# Shaping a nanobody against an MmcQ-like protein

The target is an MmcQ-like protein from Gammaproteobacteria, possibly just one domain of it.

Target sequence: MEQVHLEHYLHNLKAAQQDYPFGPDVLVYKVMGKMFALLTKNEAGCSVNLKAQPSDVEVLVDEFMAISPGYHMNKRHWITVKLKGDVPAGMIENLAGQSYALVVSKLTKKLQLELDELAYIGKE

The binder is a 124-residue nanobody, whose framework supports three variable loops, CDR1 to CDR3.

Starting sequence: QVQLVESGGGLVQAGGSLRLSCAASRRLSNLRTVAWFRQAPGKEREFVAKIKWEDGSATYGDSVKGRFTISRDKGKNTVYLQMDSLKPEDTAVYYCAALVFYKEGGRENFTIYWGQGTQVTVSS

The predicted pose of the binder on its target:
């Protein structure tokens, strides 16, 4: 999967905000202030850290060589996906969408209501 | 909606055997991998065994290697977990999970289905 295609997908998630807190090689995607994706580019290639259900992490890591437990993150709740590898682009997008949904589900009720209302007034 | 159904759980004395089955509520196309997990009270969910649907190759968790055997019957679309030499430490709710690939809009994607679990109790 090409980095620009993943960036486009992540950018179009509802109320997603992109940031570069560690320079241009690390893109952080947040929803209502909570990170749901961390995109890293270096000489070894491009990878994305995504939140996942702990039980799913064990299935995914065992099934895909390009998926490993989250680098520099809670390994039970995060995966690292290499964009070039055995994970098809559609599956990377599915995993990214699941990460977003999981983070949204853990927001406070107040923030979830604010997020729902943003859908009718546009993305900021 | 697809549900995986586990069966064959129950009460057994230490040293005994049980055979668990996992089947979908309807047939699954493009089934990739079936895995068994277990969760004992107060513990995190633990990988037990997995089998690749196409070639039947199996992988086992260290705590069950040599005692448990995973197999599949393609004709019945069913996966089995034969549990021999059972110990009280094997007492848990056992869950099956199925990784299914599909295509959407010409792109490969996946879904993981989970069963509701079956209780296995091993008495001293």
């Amino acid at each position: 999967m090409e980095q620009v295609h993943l960036e486009h997908y992540l950018h179009n998630l509802k109320a997603a905000q992109q940031d570069y807190p560690f320079g241009p090689d690390v893109l952080v995607y947040k929803v209502m202030g909570k990170m749901f994706a961390l995109l890293t580019k270096n000489e070894a290639g491009c990878s994305v850290n995504l939140k996942a259900q702990p039980s799913d992490v064990e299935v995914l890591v065992d099934e895909f060589m390009a998926i490993s437990p989250g680098y520099h993150m809670n390994k039970r709740h995060w995966i690292t996906v290499k964009l070039k590898g055995d994970v098809p682009a559609g599956m990377i997008e599915n995993l990214a969408g699941q990460s977003y949904a999981l983070v949204v589900s853990k927001l406070t009720k107040k923030l979830q209501l604010e997020l729902d209302e943003l859908a009718y007034i546009g993305k900021e | 909606q697809v549900q995986l159904v586990e069966s064959g759980g129950g009460l057994v004395q230490a040293g005994g055997s049980l055979r668990l089955s996992c089947a979908a509520s309807r047939r699954l196309s493009n089934l990739r991998t079936v895995a068994w997990f277990r969760q004992a009270p107060g513990k995190e969910r633990e990988f037990v065994a997995k089998i690749k649907w196409e070639d039947g190759s199996a992988t086992y968790g260290d705590s069950v290697k040599g005692r448990f055997t995973i197999s599949r019957d393609k004709g019945k679309n069913t996966v089995y977990l034969q549990m021999d030499s059972l110990k009280p430490e094997d007492t848990a709710v056992y869950y099956c999970a199925a990784l299914v690939f599909y295509k959407e809009g010409g792109r490969e994607n996946f879904t993981i289905y989970w069963g509701q679990g079956t209780q296995v109790t091993v008495s001293s």

The site on the target spans two helical stretches, S55 to L60 and A89 to Q98, along with the loop residues V61 to F64, R76 and P88. Numbering runs sequentially along each chain and follows no antibody convention.

All structures and binding outcomes here are computed, and none has been checked by experiment. Each trial alters the best design so far, called the reference, and is compared with it. The first reference is the starting design, which cannot be placed reliably on the target.

## CDR3 position 109 and the residues facing the target's loop

Trial 1 introduces N109→T in CDR3, which is predicted to weaken the interaction relative to the reference. Neither design has a dependable position on the target, so no contacts can explain the difference. The starting design stays.

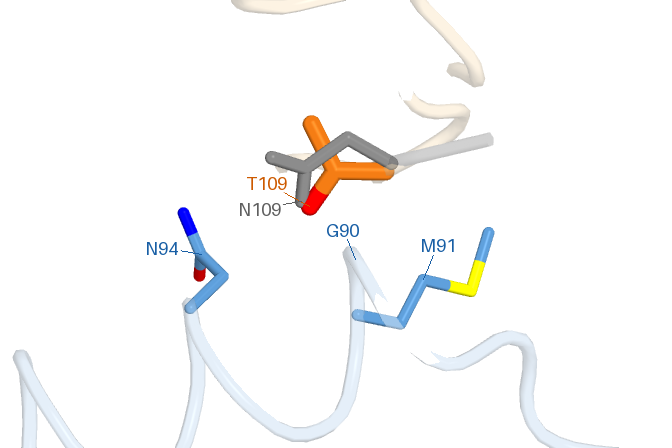
Binder change N109→T, with the old side chain in gray, the new one in orange and target residues G90, M91 and N94 in blue. Throughout, dashed lines are the polar contacts of just the one model drawn; the text follows the consensus of the predictions, so the two can differ.

In trial 2, the binder with K52→R + F101→L is a far stronger predicted hit and becomes the reference. The complex now takes a defined shape. In CDR2, R52 forms a salt bridge with target E63 and a hydrogen bond to the backbone of target D62, while L101 in CDR3 rests against target F64.

Arginine can donate hydrogen bonds in several directions, which suits an acidic loop, and leucine offers a nonpolar surface to an aromatic ring. Either or both could account for the gain, since the changes arrive together.

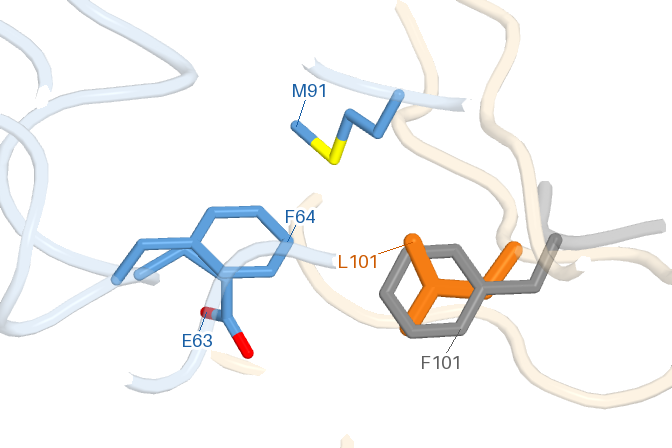
Binder change F101→L, shown with target E63, F64 and M91.

Carrying N109→F in trial 3, the binder is predicted to bind far worse than the reference. Binder N109 both touches target N94 and hydrogen-bonds to it. Phenylalanine lies against target G90 and N94, but its side chain cannot make that bond. Elsewhere, binder K50 loses its salt bridge to target E58, and binder L99 loses contact with target L60. The bulky ring may be shifting the whole nanobody, and the change is discarded.

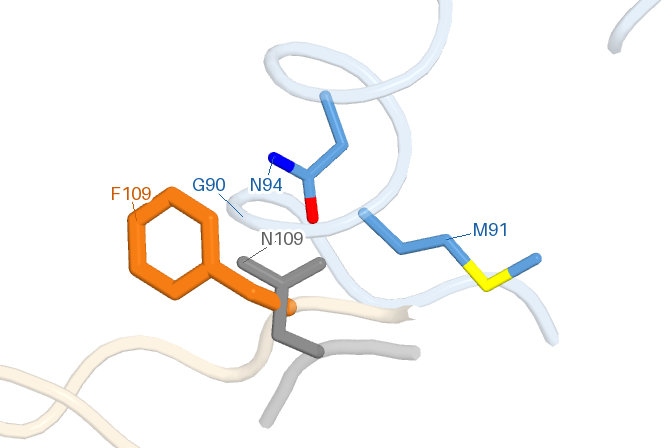
Binder change N109→F, shown with target G90, M91 and N94.

Trial 4 returns to N109→T, and this variant is a keeper, with better predicted binding. Threonine preserves the hydrogen bond to target N94, although it gives up asparagine's packing against that residue. The contacts alone do not explain the improvement.

The same change is unfavorable in trial 1, before K52→R + F101→L. A reasonable inference is that threonine helps only once the nanobody has a settled position beside this helix. T109 joins the reference.

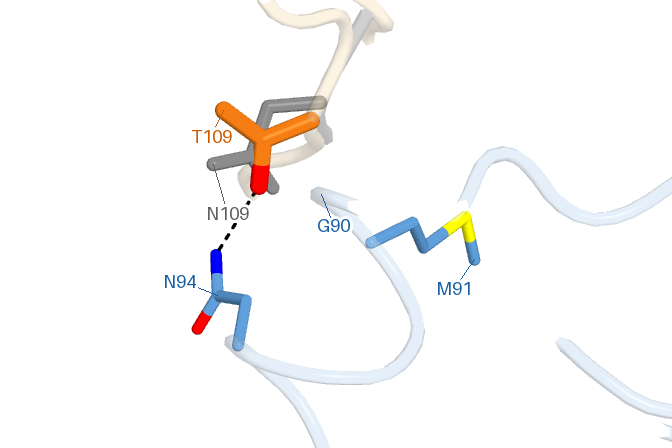
Binder change N109→T beside target G90, M91 and N94.

In trial 5, T33→V in CDR1 brings a gain in predicted affinity. Threonine touches target V59 and hydrogen-bonds to target E63, whereas valine packs against both. Binder K50 gains a hydrogen bond to the backbone of target V61 but stops packing against target D62, and binder L99 loses contact with target E63.

Valine has nearly the shape of threonine, with a methyl group replacing the hydroxyl. A snug nonpolar fit may be worth more here than the lost hydrogen bond, especially as binder R52 already offers target E63 a polar partner. V33 is carried forward.

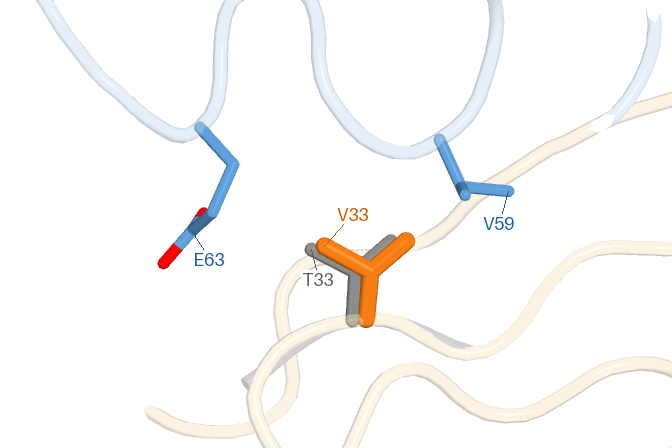
Binder change T33→V, shown with target V59 and E63.

## CDR1 positions 29 and 30

The S29→D + N30→D variant of trial 6 is expected to bind about as strongly as the reference. Neither position makes lasting contact with the target, before or after. The added negative charges probably lie too far away to matter, and the pair is not adopted.

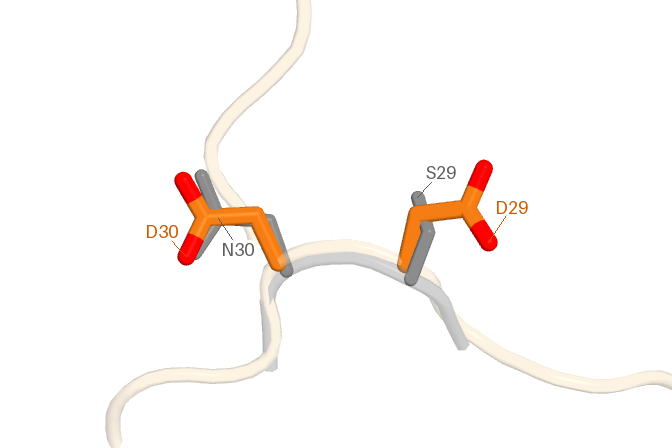
Binder changes S29→D + N30→D, with no target residue near enough to draw.

Trial 7 tests S29→D alone, which makes the modelled interaction neither stronger nor weaker. Again, neither serine nor aspartate engages the target consistently. This argues against two large effects cancelling in trial 6, and the reference keeps S29.

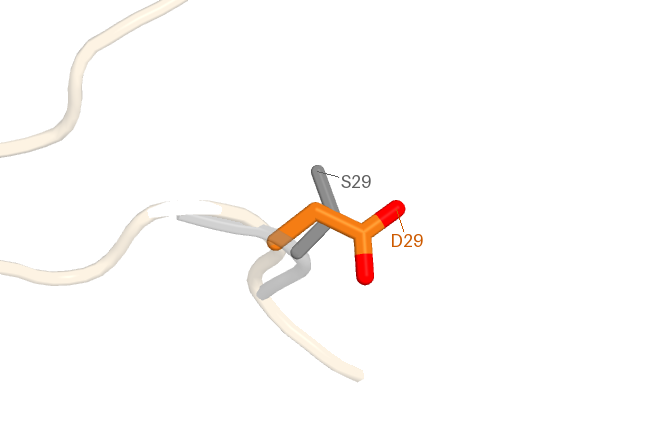
Binder change S29→D, with no target residue within drawing range.

## CDR3 along the A89 to Q98 helix

In trial 8, the binder with R107→D is a far weaker predicted hit than the reference. Binder R107 forms a salt bridge with target E93, and with aspartate in its place the nanobody has no reliable placement. Reversing the charge probably turns attraction into repulsion, although losing arginine's long reach may also matter. R107 stays.

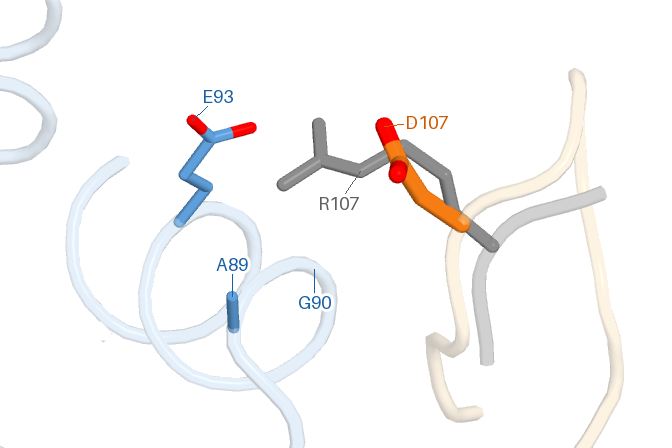
Binder change R107→D, shown with target A89, G90 and E93.

With F110→L in trial 9, the binder is predicted to bind far worse. Binder F110 nestles against target M91, N94 and L95, and its backbone hydrogen-bonds to that same N94. The leucine variant yields no trustworthy arrangement of the complex. Leucine is also hydrophobic, so the loss suggests that this patch needs the size or flat face of a ring. F110 is retained.

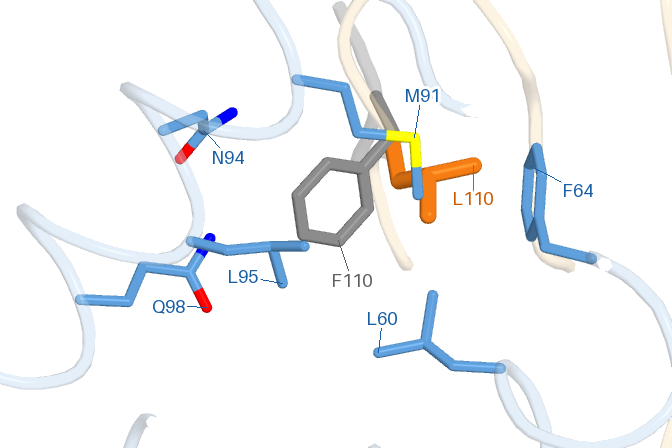
Binder change F110→L, laid onto the earlier design's pose, with target L60, F64, M91, N94, L95 and Q98.

## Across the two helices and the acidic loop

The V33→A + R52→K variant of trial 10 is one to drop, with far worse predicted binding. In the reference, V33 sits against target V59 and E63, and R52 forms a salt bridge with the latter. Alanine and lysine only graze E63.

Binder K50 picks up a salt bridge to target E63 and packing against D62, and binder L99 now touches E63 too. However, K50 loses its hydrogen bond to the target's E58 backbone, while framework residues F37 and F47 lose contact with target S55 and E58, respectively. The interface seems to rearrange around the smaller side chains without compensating, though neither change can be blamed individually.

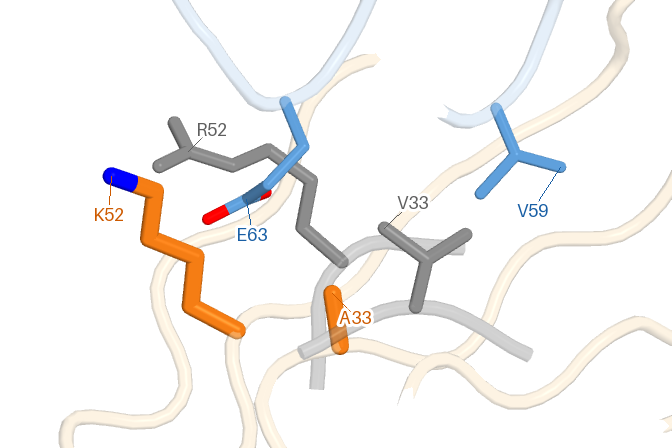
Binder changes V33→A + R52→K, shown with target V59 and E63.

In trial 11, I112→Y in CDR3 causes a large loss in computed affinity. Both side chains lie against target D56 and V59, so the local contacts look alike. Farther away, binder F37 loses its packing against target E58, and binder K50 loses its salt bridges to target E58 and D62. The larger tyrosine may wedge the surfaces apart, and it is rejected.

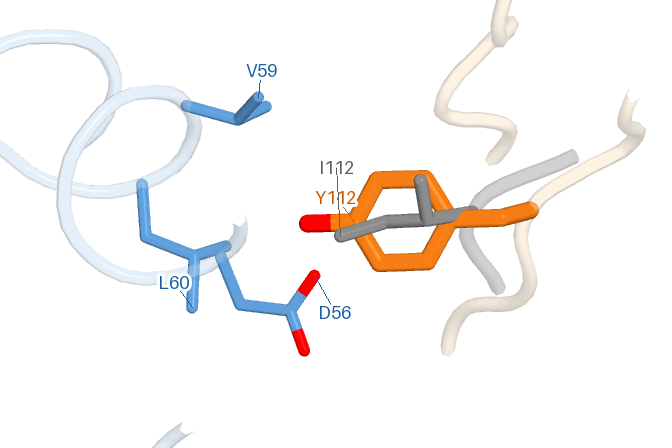
Binder change I112→Y, shown with target D56, V59 and L60.

The F110→Y variant of trial 12 is expected to bind about as well as the reference. Tyrosine preserves phenylalanine's contacts, adds packing against target L60 and forms a hydrogen bond to target Q98. Set beside trial 9, this supports a need for an aromatic ring. The extra contacts may merely repay the cost of taking the hydroxyl out of water. The reference keeps F110.

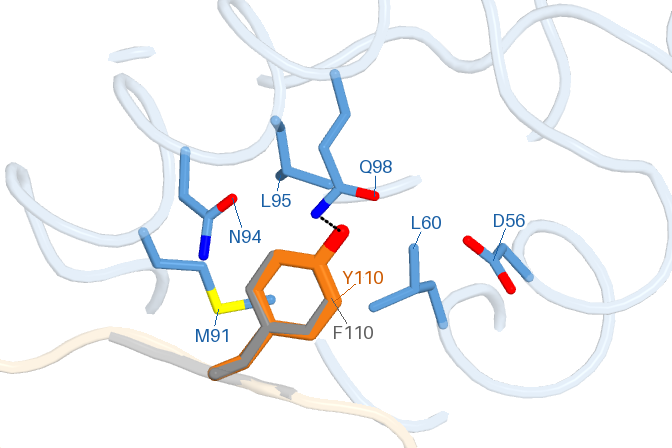
Binder change F110→Y, shown with target D56, L60, M91, N94, L95 and Q98.

In trial 13, V33→L makes the predicted interaction far weaker. Leucine still touches target E63 but loses valine's contact with target V59. Binder K50 gains packing against target D62, yet forfeits its salt bridge to E58 and its hydrogen bonds to the E58 and V61 backbones. Position 33 appears to suit a compact side chain that branches near the backbone, as threonine and valine both do. V33 remains.

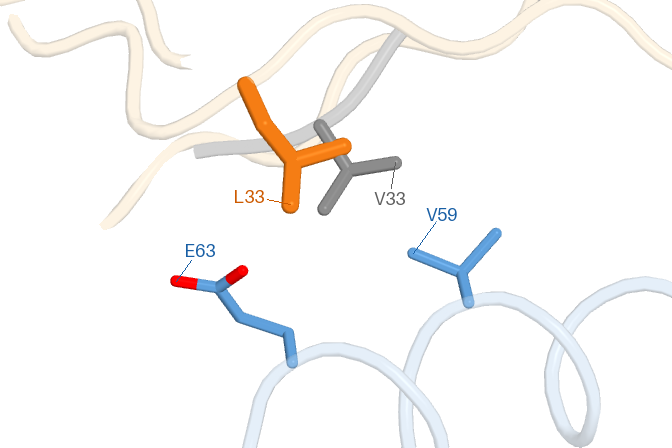
Binder change V33→L beside target V59 and E63.

Trial 14 places K50→D in CDR2 and gives a far weaker predicted hit. Binder K50 forms salt bridges with target E58 and D62 and hydrogen-bonds to the target backbone at E58 and V61. With aspartate, the nanobody's position becomes uncertain. A short, negative side chain cannot donate those bonds and probably repels the nearby acids, so K50 stays.

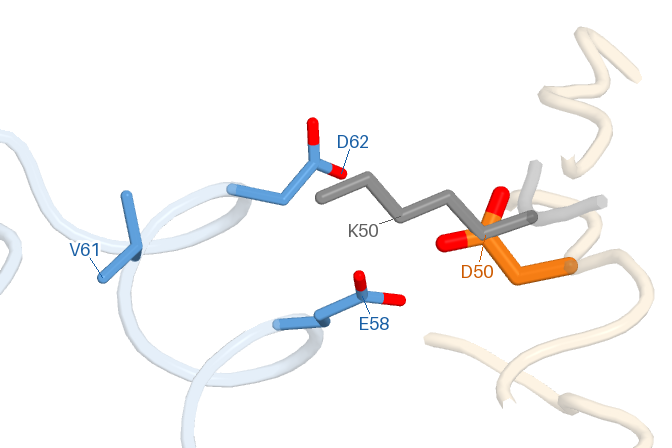
Binder change K50→D, shown with target E58, V61 and D62.

In trial 15, I112→V produces a large drop in predicted affinity. Valine is only one carbon smaller, but it just brushes target D56 and V59, where isoleucine packs against both. Since the larger tyrosine also fares poorly, this position seems to tolerate only a narrow range of sizes. I112 is kept.

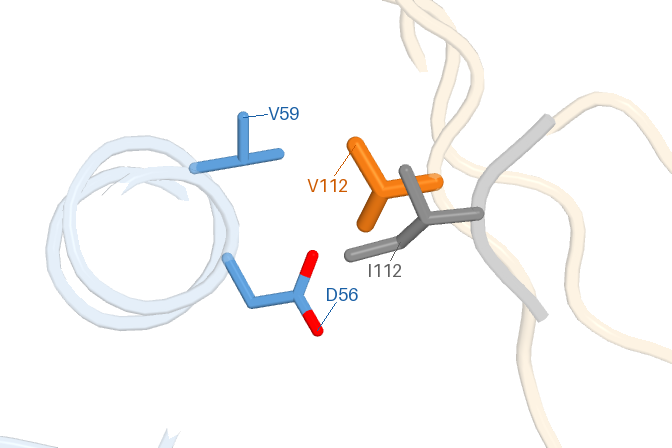
Binder change I112→V, shown with target D56 and V59.

## The whole interface

The best design is the one from trial 5, carrying T33→V + K52→R + F101→L + N109→T. It is predicted to bind far better than the start, and its interface is modelled with confidence.

Final sequence: QVQLVESGGGLVQAGGSLRLSCAASRRLSNLRVVAWFRQAPGKEREFVAKIRWEDGSATYGDSVKGRFTISRDKGKNTVYLQMDSLKPEDTAVYYCAALVLYKEGGRETFTIYWGQGTQVTVSS

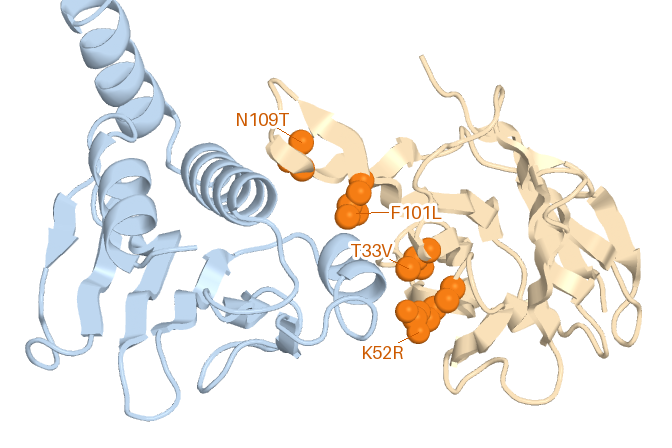
The final complex, with the target in pale blue, the binder in pale orange and the side chains that differ from the start as orange spheres.

The predictions favor positive binder side chains facing the target's acids: K50 at E58 and D62, R32 and R52 at E63, and R107 at E93. They also favor closely fitted nonpolar residues, with valine at binder position 33, isoleucine at 112 and an aromatic ring at 110. With R52 and L101 in place, the latter against target F64, position 109 does best with a small hydrogen-bonding threonine.

Other modelled contacts support the interface but are untested by substitution. Binder F37, F47, L99 and W114 line the target's S55 to L60 helix, binder E44 pairs with target R76, and binder E108 touches target P88 and shares a backbone hydrogen bond with target M91.

The predictions argue against negative charge at binder positions 50 and 107, extra bulk at 33, 109 or 112, trimming 112, replacing the ring at 110 with leucine, and shrinking 33 and 52 together. Aspartates at 29 and 30 offer no predicted benefit.